Researcher: The target is a DUF3791 domain-containing protein from Eggerthellaceae, with this sequence: MSEIERRKIDFSVFLLHRLSDRFERPAAHLYRELEPAKVFEGYVIPYYDVLHTLGEEYLVEDVIAYARNRGVML

The starting nanobody, numbered sequentially along its chain, is: QVQLVESGGGSVQAGGSLRLSCAASGSTISTYDMAWFRQAPGKGREGVAVIYKGPYYLDAVKGRFTISQDNAKNTLYLQMNSLKPEDTAMYYCAAGRKSRKHLGLFIDDAYDYWGQGTQVTVSS

Here is the predicted structure of the unmutated complex.
Amino acid sequence: MSEIERRKIDFSVFLLHRLSDRFERPAAHLYRELEPAKVFEGYVIPYYDVLHTLGEEYLVEDVIAYARNRGVML
Amino acid sequence: QVQLVESGGGSVQAGGSLRLSCAASGSTISTYDMAWFRQAPGKGREGVAVIYKGPYYLDAVKGRFTISQDNAKNTLYLQMNSLKPEDTAMYYCAAGRKSRKHLGLFIDDAYDYWGQGTQVTVSS
């Protein structure tokens, strides 16, 4: 696994835990709801370029907007 | 209300280059967040590049595509280098109001105004 691939995975894990804190839900349960909508593989990873540079507040709101657009009930 | 018209699409062999233009009228593009999206057959619309305080890109095109904006000509550009067959798609220019509550830089629903698109076809 390349260094950039590892950074993208670490970023995804970081983001998942911020969402877990925001919604007061276990990270594993949130991941199970987000996975069918490809929130990480279809959005967070492909758009790492911009997402990792955003402030945490904007990042969390942007990813929530994406998930809801994909039909995830958050 | 801004009207957007894309041009510059066409057919090119892999490794080639194209420059897309998006001519805007009715409003000044500097008052919007401007973006390029693309849609391949049978797929949803995918954000490619956006200007938001600076340029940002889909990872798959970073280093190959360059978004830019000429406010004097009220025109948005996408320079596309080292084109690959997977870049084949209809390319759309989009404008989003800066006052919108939710950021959504690469989410098509966050953009209020759209062009009709210009086709890019890359053969191997």

Modeller: The structures and changes in binding are all computational predictions, not measurements.

Researcher: Does the variant with L58G and F106Y have improved predicted binding over the starting design?

Modeller: No, predicted binding declines. The binder's Leu58, in CDR2, rests against target Pro46 and Tyr47, while its Phe106, in CDR3, lies against Tyr47 and Val50. The variant has no reliable placement on the target. Glycine removes a nonpolar side chain and tyrosine adds a hydroxyl to a nonpolar contact, so either could be responsible.

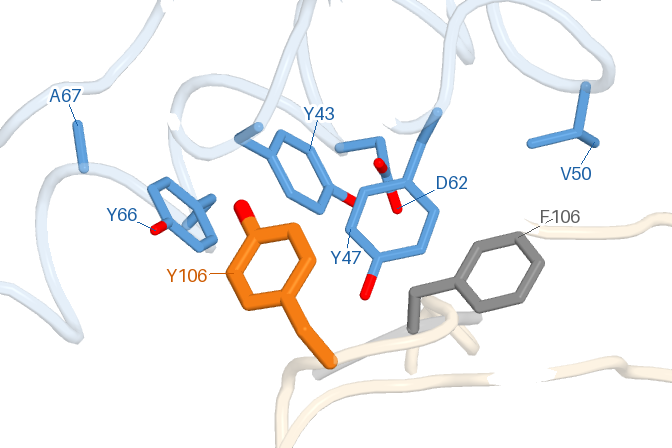
F106Y laid onto the earlier pose near target Tyr43, Tyr47 and Val50, with the old side chain gray, the new one orange and target residues blue. Only one of the repeated predictions is pictured each time, with dashes for its possible hydrogen bonds; the description keeps to bonds found in a majority of the models.

Researcher: Would you expect D109S to help the binder engage the target?

Modeller: Yes, it should help, and this variant becomes the current lead. Asp109 in CDR3 hydrogen-bonds to target Asn69, and serine keeps that bond. A neutral amide needs no charged partner, so serine may offer the same interaction at a lower cost of shedding water. The gain comes even though binder Asp59 moves near the like-charged target Asp49.

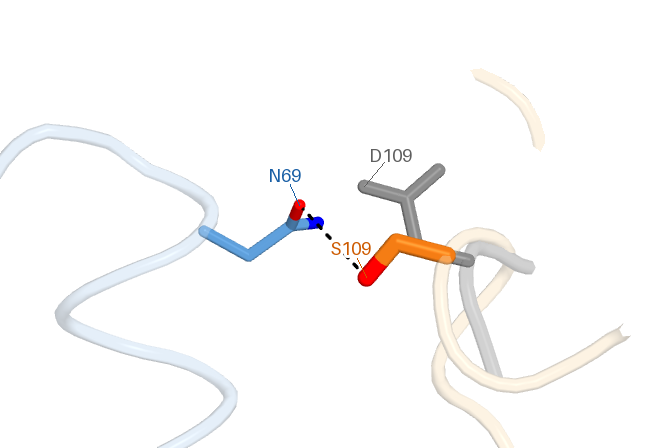
D109S beside target Asn69.

Researcher: Do Y56R and F106L leave the target bound more firmly than the current lead does?

Modeller: No, less firmly in the prediction. Binder Tyr56 in CDR2 touches target Val50, as does Phe106, which also meets Tyr47. With both rings gone, the pose becomes uncertain. Arginine brings charge to a nonpolar contact and leucine offers less flat surface, but their effects cannot be separated.

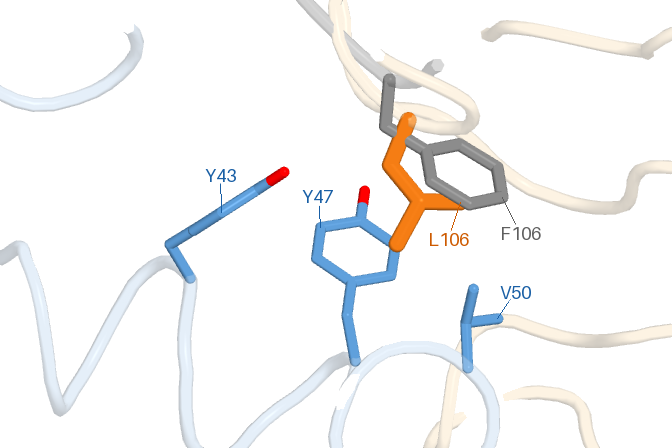
F106L with target Tyr43, Tyr47 and Val50.

Researcher: Is predicted binding better after L58D and I107S, or not?

Modeller: It is much worse. In the current lead, Leu58 covers target Pro46 and Tyr47, and Ile107 in CDR3 sits against the helix bearing Ala65, Tyr66 and Asn69. No dependable pose emerges for the variant. Small polar residues probably cover both patches poorly.

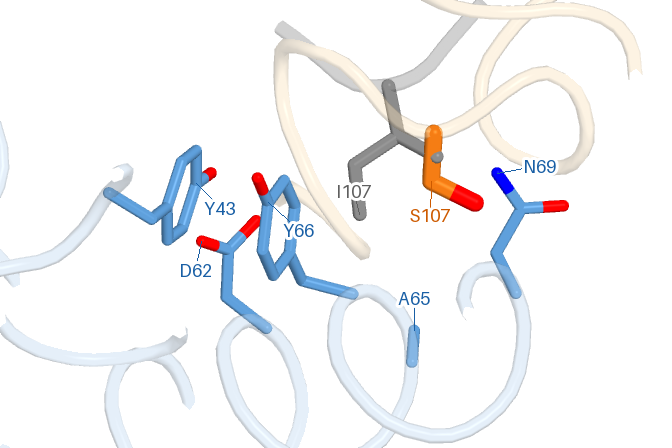
I107S near target Ala65, Tyr66 and Asn69.

Researcher: Does the L58F and F106W variant bind less or more avidly than the current lead?

Modeller: Far less avidly, as modelled. Binder Leu58 and Phe106 both touch target Tyr47, and enlarging them together leaves no trustworthy arrangement of the complex. Both replacements are hydrophobic, which suggests that shape matters too. One or both rings may crowd this site.

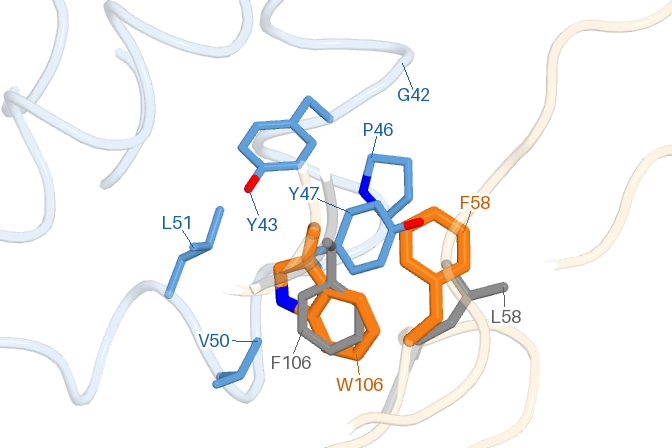
L58F and F106W laid onto the earlier pose around target Pro46, Tyr47 and Val50.

Researcher: Do L103I and I107V improve predicted binding over the current lead?

Modeller: Yes, greatly, and both are carried forward. In CDR3, Leu103 touches target Tyr58, whereas isoleucine reaches both Tyr58 and Glu61. Val107 keeps the isoleucine's contacts with target Ala65, Tyr66 and Asn69.

Their neighbours gain as well. Binder His102 forms a backbone hydrogen bond to target Tyr58, while Leu105 settles against that ring and makes a backbone hydrogen bond to Asp62. The pair seems to seat the loop better along the helix, though neither replacement can take the credit alone.

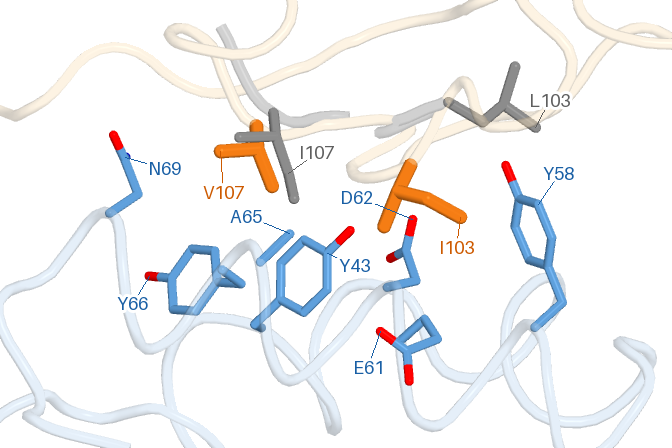
L103I and I107V along target Tyr58, Glu61, Ala65, Tyr66 and Asn69.

Researcher: Would you expect H102M and L105F to help engagement?

Modeller: No, they should hinder it severely. Met102 touches target Tyr58 but lacks the histidine's backbone hydrogen bond. Phe105 makes no lasting contact, giving up the leucine's hold on target Tyr58 and Asp62. Binder Ile103 also leaves Tyr58, and Phe106 leaves Tyr43, so the loop appears to shift. A salt bridge gained between binder Asp59 and target Lys8 does not compensate.

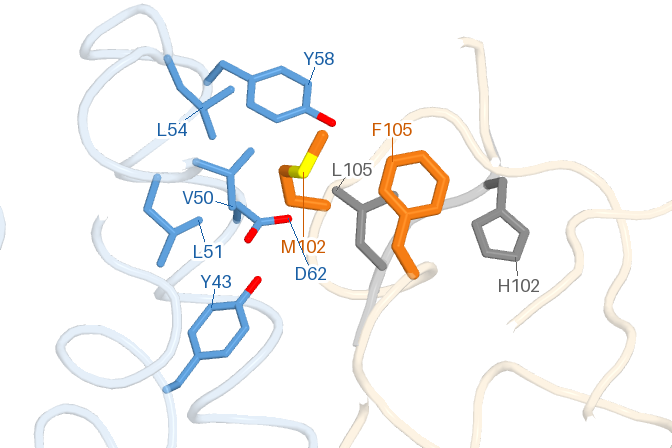
H102M and L105F, with the old binder laid onto the new pose, near target Leu54, Tyr58 and Asp62.

Researcher: Is the target held more firmly with I103L and F106D?

Modeller: No, the prediction is far less firmly. Binder Ile103 touches target Tyr58 and Glu61, and Phe106 now lies against Tyr43 and Tyr47, but the variant cannot be positioned with confidence. A carboxylate is a plausible misfit among those rings. However, position 103 returns to leucine at the same time, so the blame is unresolved.

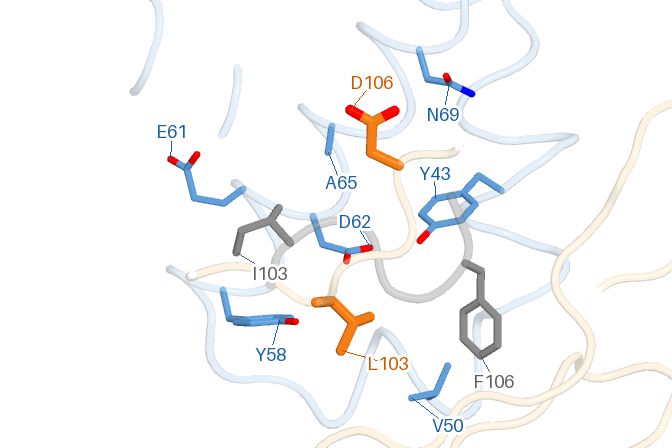
I103L and F106D laid onto the earlier pose near target Tyr43, Tyr58 and Glu61.

Researcher: Is binding better after Y52F and V107L?

Modeller: No, it is computed to be much worse. Binder position 52, in CDR2, only grazes target Tyr58 with either ring, and Leu107 touches the same Ala65, Tyr66 and Asn69 as valine. The losses lie next door: binder Phe106 leaves target Tyr43, and Asp108 loses its hydrogen bond to Asn69, although Asp59 gains the Lys8 salt bridge. The longer leucine may displace its neighbours, but the missing hydroxyl at 52 could also matter.

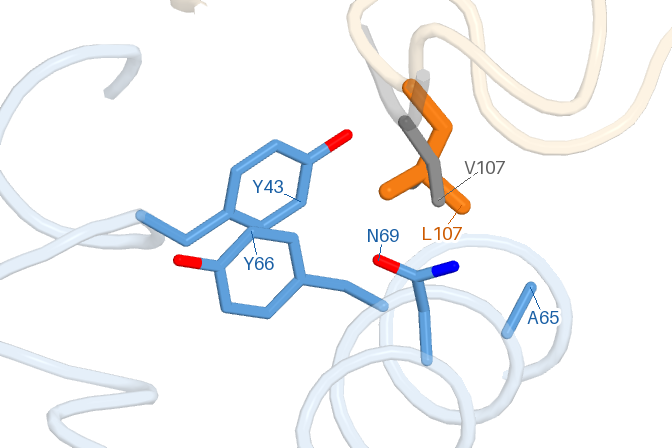
V107L with target Tyr43, Ala65, Tyr66 and Asn69.

Researcher: Does the L58A variant bind less or more avidly than the current lead?

Modeller: Far less avidly in the prediction, which isolates the importance of the binder's Leu58. Alanine still touches target Tyr47 but no longer reaches Pro46. Binder Asp59 loses its hydrogen bond to the target Tyr48 backbone, His102 its bond to Tyr58, and Ile103 its contact with Glu61. New contacts from Asp59 to target Lys8 and Val107 to target Tyr43 do not make up for this. Leucine seems to help position the whole binder.

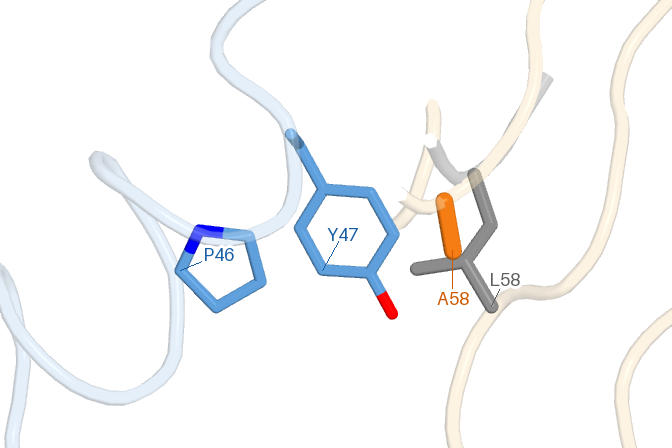
L58A beside target Pro46 and Tyr47.

Researcher: Does predicted binding improve with Y57T and D108T?

Modeller: No, it declines sharply. Tyr57 in CDR2 only brushes target Tyr47 and Val50, and threonine there has no consistent contact. Thr108 in CDR3 keeps the aspartate's hydrogen bond to target Asn69, while binder Ile103 loses touch with Tyr58. These modest changes do not explain so large a drop.

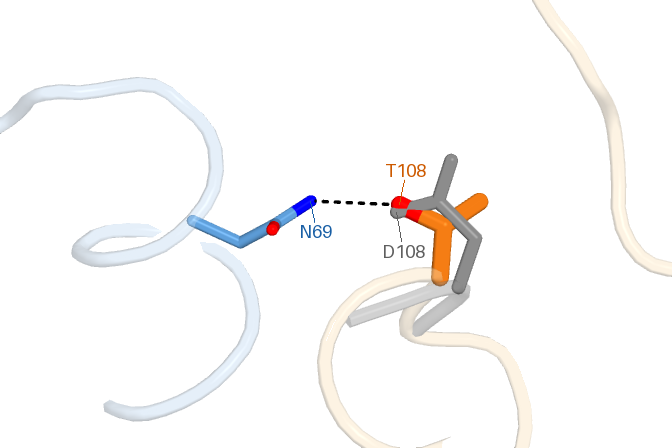
D108T beside target Asn69.

Researcher: Would you expect D59F to help the binder engage?

Modeller: No, it should be a major hindrance. Asp59 in CDR2 nestles against target Pro46, Tyr47 and Asp49. Its backbone hydrogen-bonds to that of Pro46, and it also bonds to the backbones of Tyr48 and Asp49. With phenylalanine, no credible pose is found. A bulky ring cannot reproduce a carboxylate's hydrogen bonds, which apparently outweighs any relief from repulsion by target Asp49.

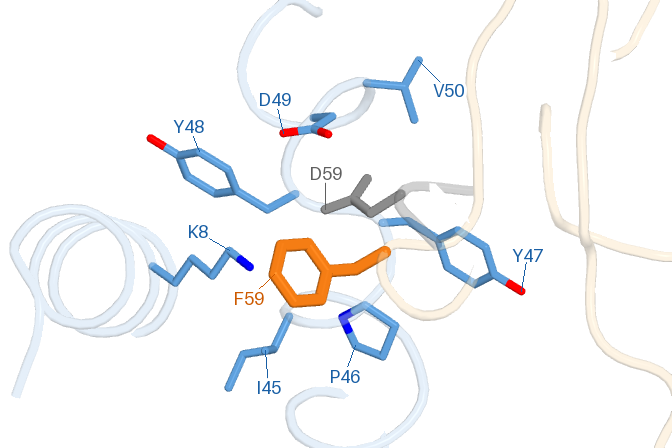
D59F near target Pro46, Tyr47, Tyr48 and Asp49.

Researcher: Does G96A leave the target bound more firmly?

Modeller: No, much less firmly according to the model. Neither glycine nor alanine at this position near the start of CDR3 keeps contact with the target. Yet binder His102 and Gly104 lose their backbone hydrogen bonds to target Tyr58 and Asp62. The added methyl may change the loop's shape from its base.

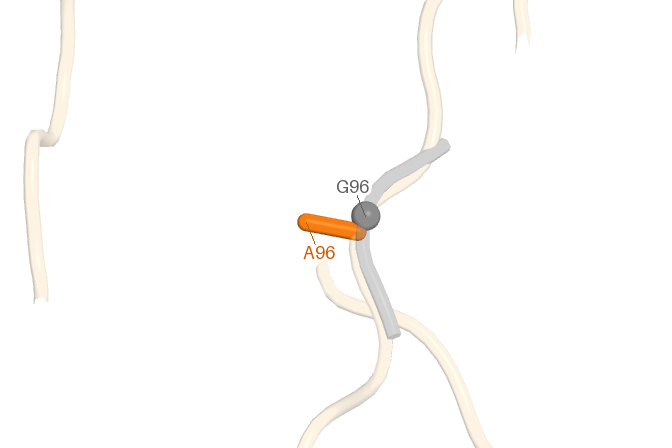
G96A, with no target residue close enough to be drawn.

Researcher: Is predicted binding better after G104L and D108G, or not?

Modeller: It is far worse. Binder Gly104 makes that backbone bond to target Asp62, and Asp108 bonds to Asn69. The variant's placement is too uncertain to trace new contacts. Leucine may obstruct the close approach that glycine permits, while glycine at 108 removes a polar side chain and may loosen the loop.

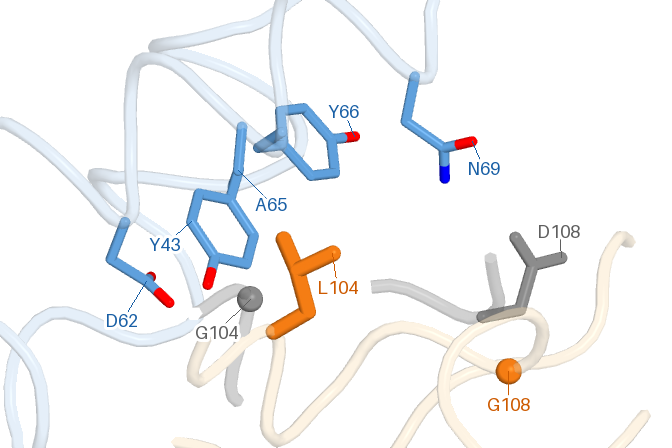
G104L and D108G near target Asp62, Ala65 and Asn69.

Researcher: With D59Q and G104D, is the target bound less or more avidly?

Modeller: Much less avidly, the model predicts. Binder Asp59 normally bonds to the target backbone around Tyr48, and Gly104 to Asp62, but here the complex has no well-defined pose. Glutamine may be too long for the aspartate's bonds, and Asp104 would bring bulk and negative charge toward target Asp62. Either could account for the loss.

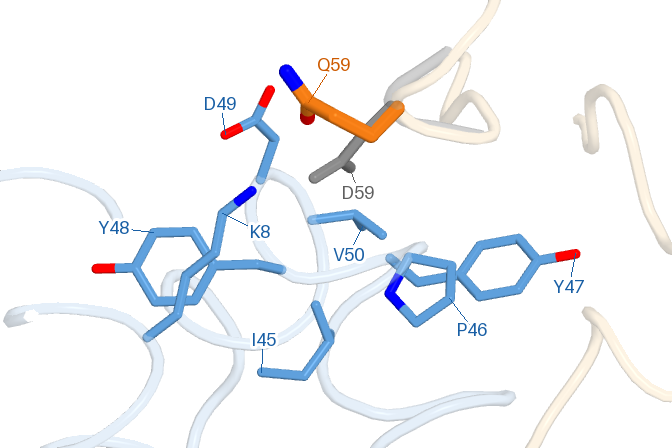
D59Q laid onto the earlier pose near target Pro46, Tyr47, Tyr48 and Asp49.

Researcher: Do T31D and S109N improve predicted binding over the current lead?

Modeller: Yes, it improves, and the variant becomes the current lead. Binder position 31, in CDR1, has no persistent target contact before or after. Asn109 keeps the serine's hydrogen bond to target Asn69 and also rests against it. A neutral amide with more surface plausibly suits that partner, although an indirect contribution from Asp31 cannot be excluded.

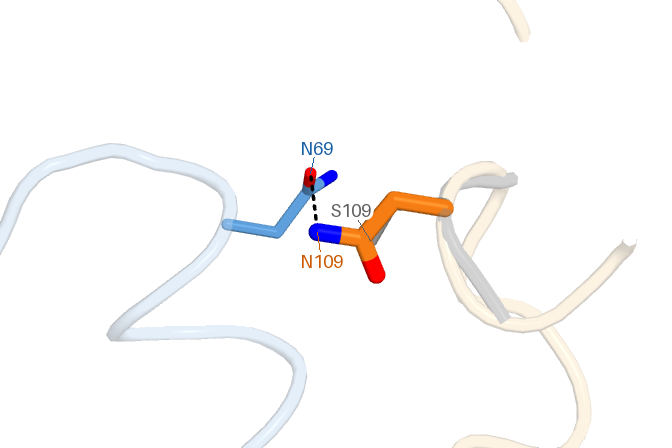
S109N beside target Asn69.

Researcher: Would you expect L58K to help engagement?

Modeller: No, it should hinder it greatly. Binder Leu58 lies against target Pro46 and Tyr47, whereas lysine only skims Thr53 and Leu54. In CDR3, His102 and Gly104 lose their backbone bonds to target Tyr58 and Asp62, and Ile103 leaves Glu61. A flexible, charged side chain seems unable to anchor the binder at that nonpolar patch.

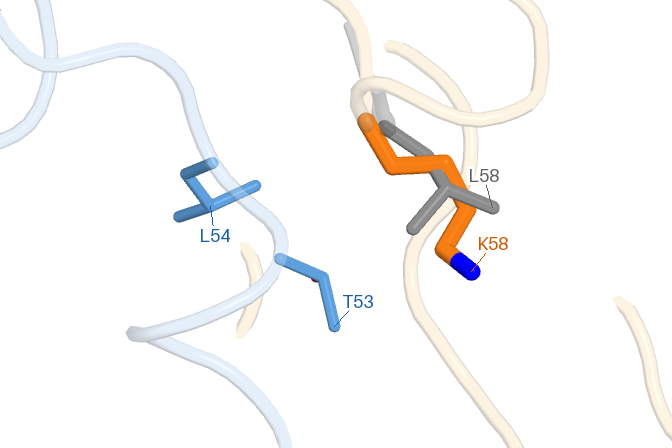
L58K, with the old binder laid onto the new pose, near target Thr53 and Leu54.

Researcher: Do I103P and D108P leave the target bound more firmly?

Modeller: No, far less firmly as computed. Binder Pro103 trades the isoleucine's contact with target Glu61 for Tyr58 and Asp62. Pro108 only just reaches target Asn69, without the aspartate's hydrogen bond. Binder Asp59 also loses its Tyr47 contact and its bonds to the Tyr48 and Asp49 backbones. The prolines may constrain CDR3 in a way that tilts the binder.

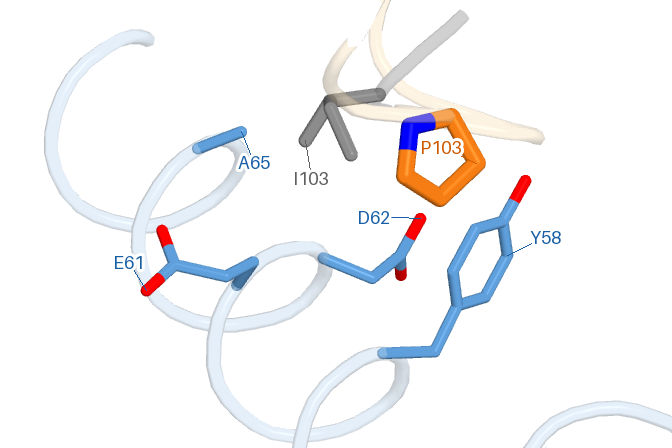
I103P near target Tyr58, Glu61 and Asp62.

Researcher: Which design is best overall?

Modeller: The one differing from the start by T31D, L103I, I107V and D109N. Its predicted binding is far better than the starting design's, and its interface is modelled with confidence. Its sequence is: QVQLVESGGGSVQAGGSLRLSCAASGSTISDYDMAWFRQAPGKGREGVAVIYKGPYYLDAVKGRFTISQDNAKNTLYLQMNSLKPEDTAMYYCAAGRKSRKHIGLFVDNAYDYWGQGTQVTVSS

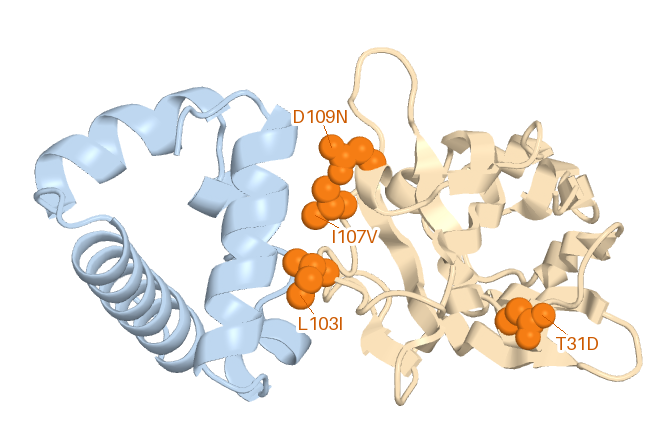
The final complex, with the target pale blue, the binder pale orange and side chains that differ from the start as orange spheres.

Researcher: What does this target want from a binder?

Modeller: The predictions favor a close fit to two regions. Around target Pro46 to Val50, they favor the binder's Leu58 as a medium-sized nonpolar anchor and Asp59 as a short polar partner for the target backbone. Phe106 lies against target Tyr43, Tyr47 and Val50, and every variant replacing it fares worse, though always with a second replacement.

Along the target helix from Tyr58 to Asn69, they favor preserving the backbone hydrogen bonds of binder His102, Gly104 and Leu105, with the beta-branched pair Ile103 and Val107 providing nonpolar contact. Target Asn69 suits hydrogen-bonding partners at binder positions 108 and 109, with a neutral one preferred at 109.

They disfavor shrinking or charging Leu58, putting a ring at 59, and adding even a methyl at Gly96. Paired replacements also argue for caution with side chains at 104 and prolines in CDR3. A salt bridge to target Lys8 appears in several weaker variants, so the predictions favor keeping CDR3 seated over gaining that charge pair.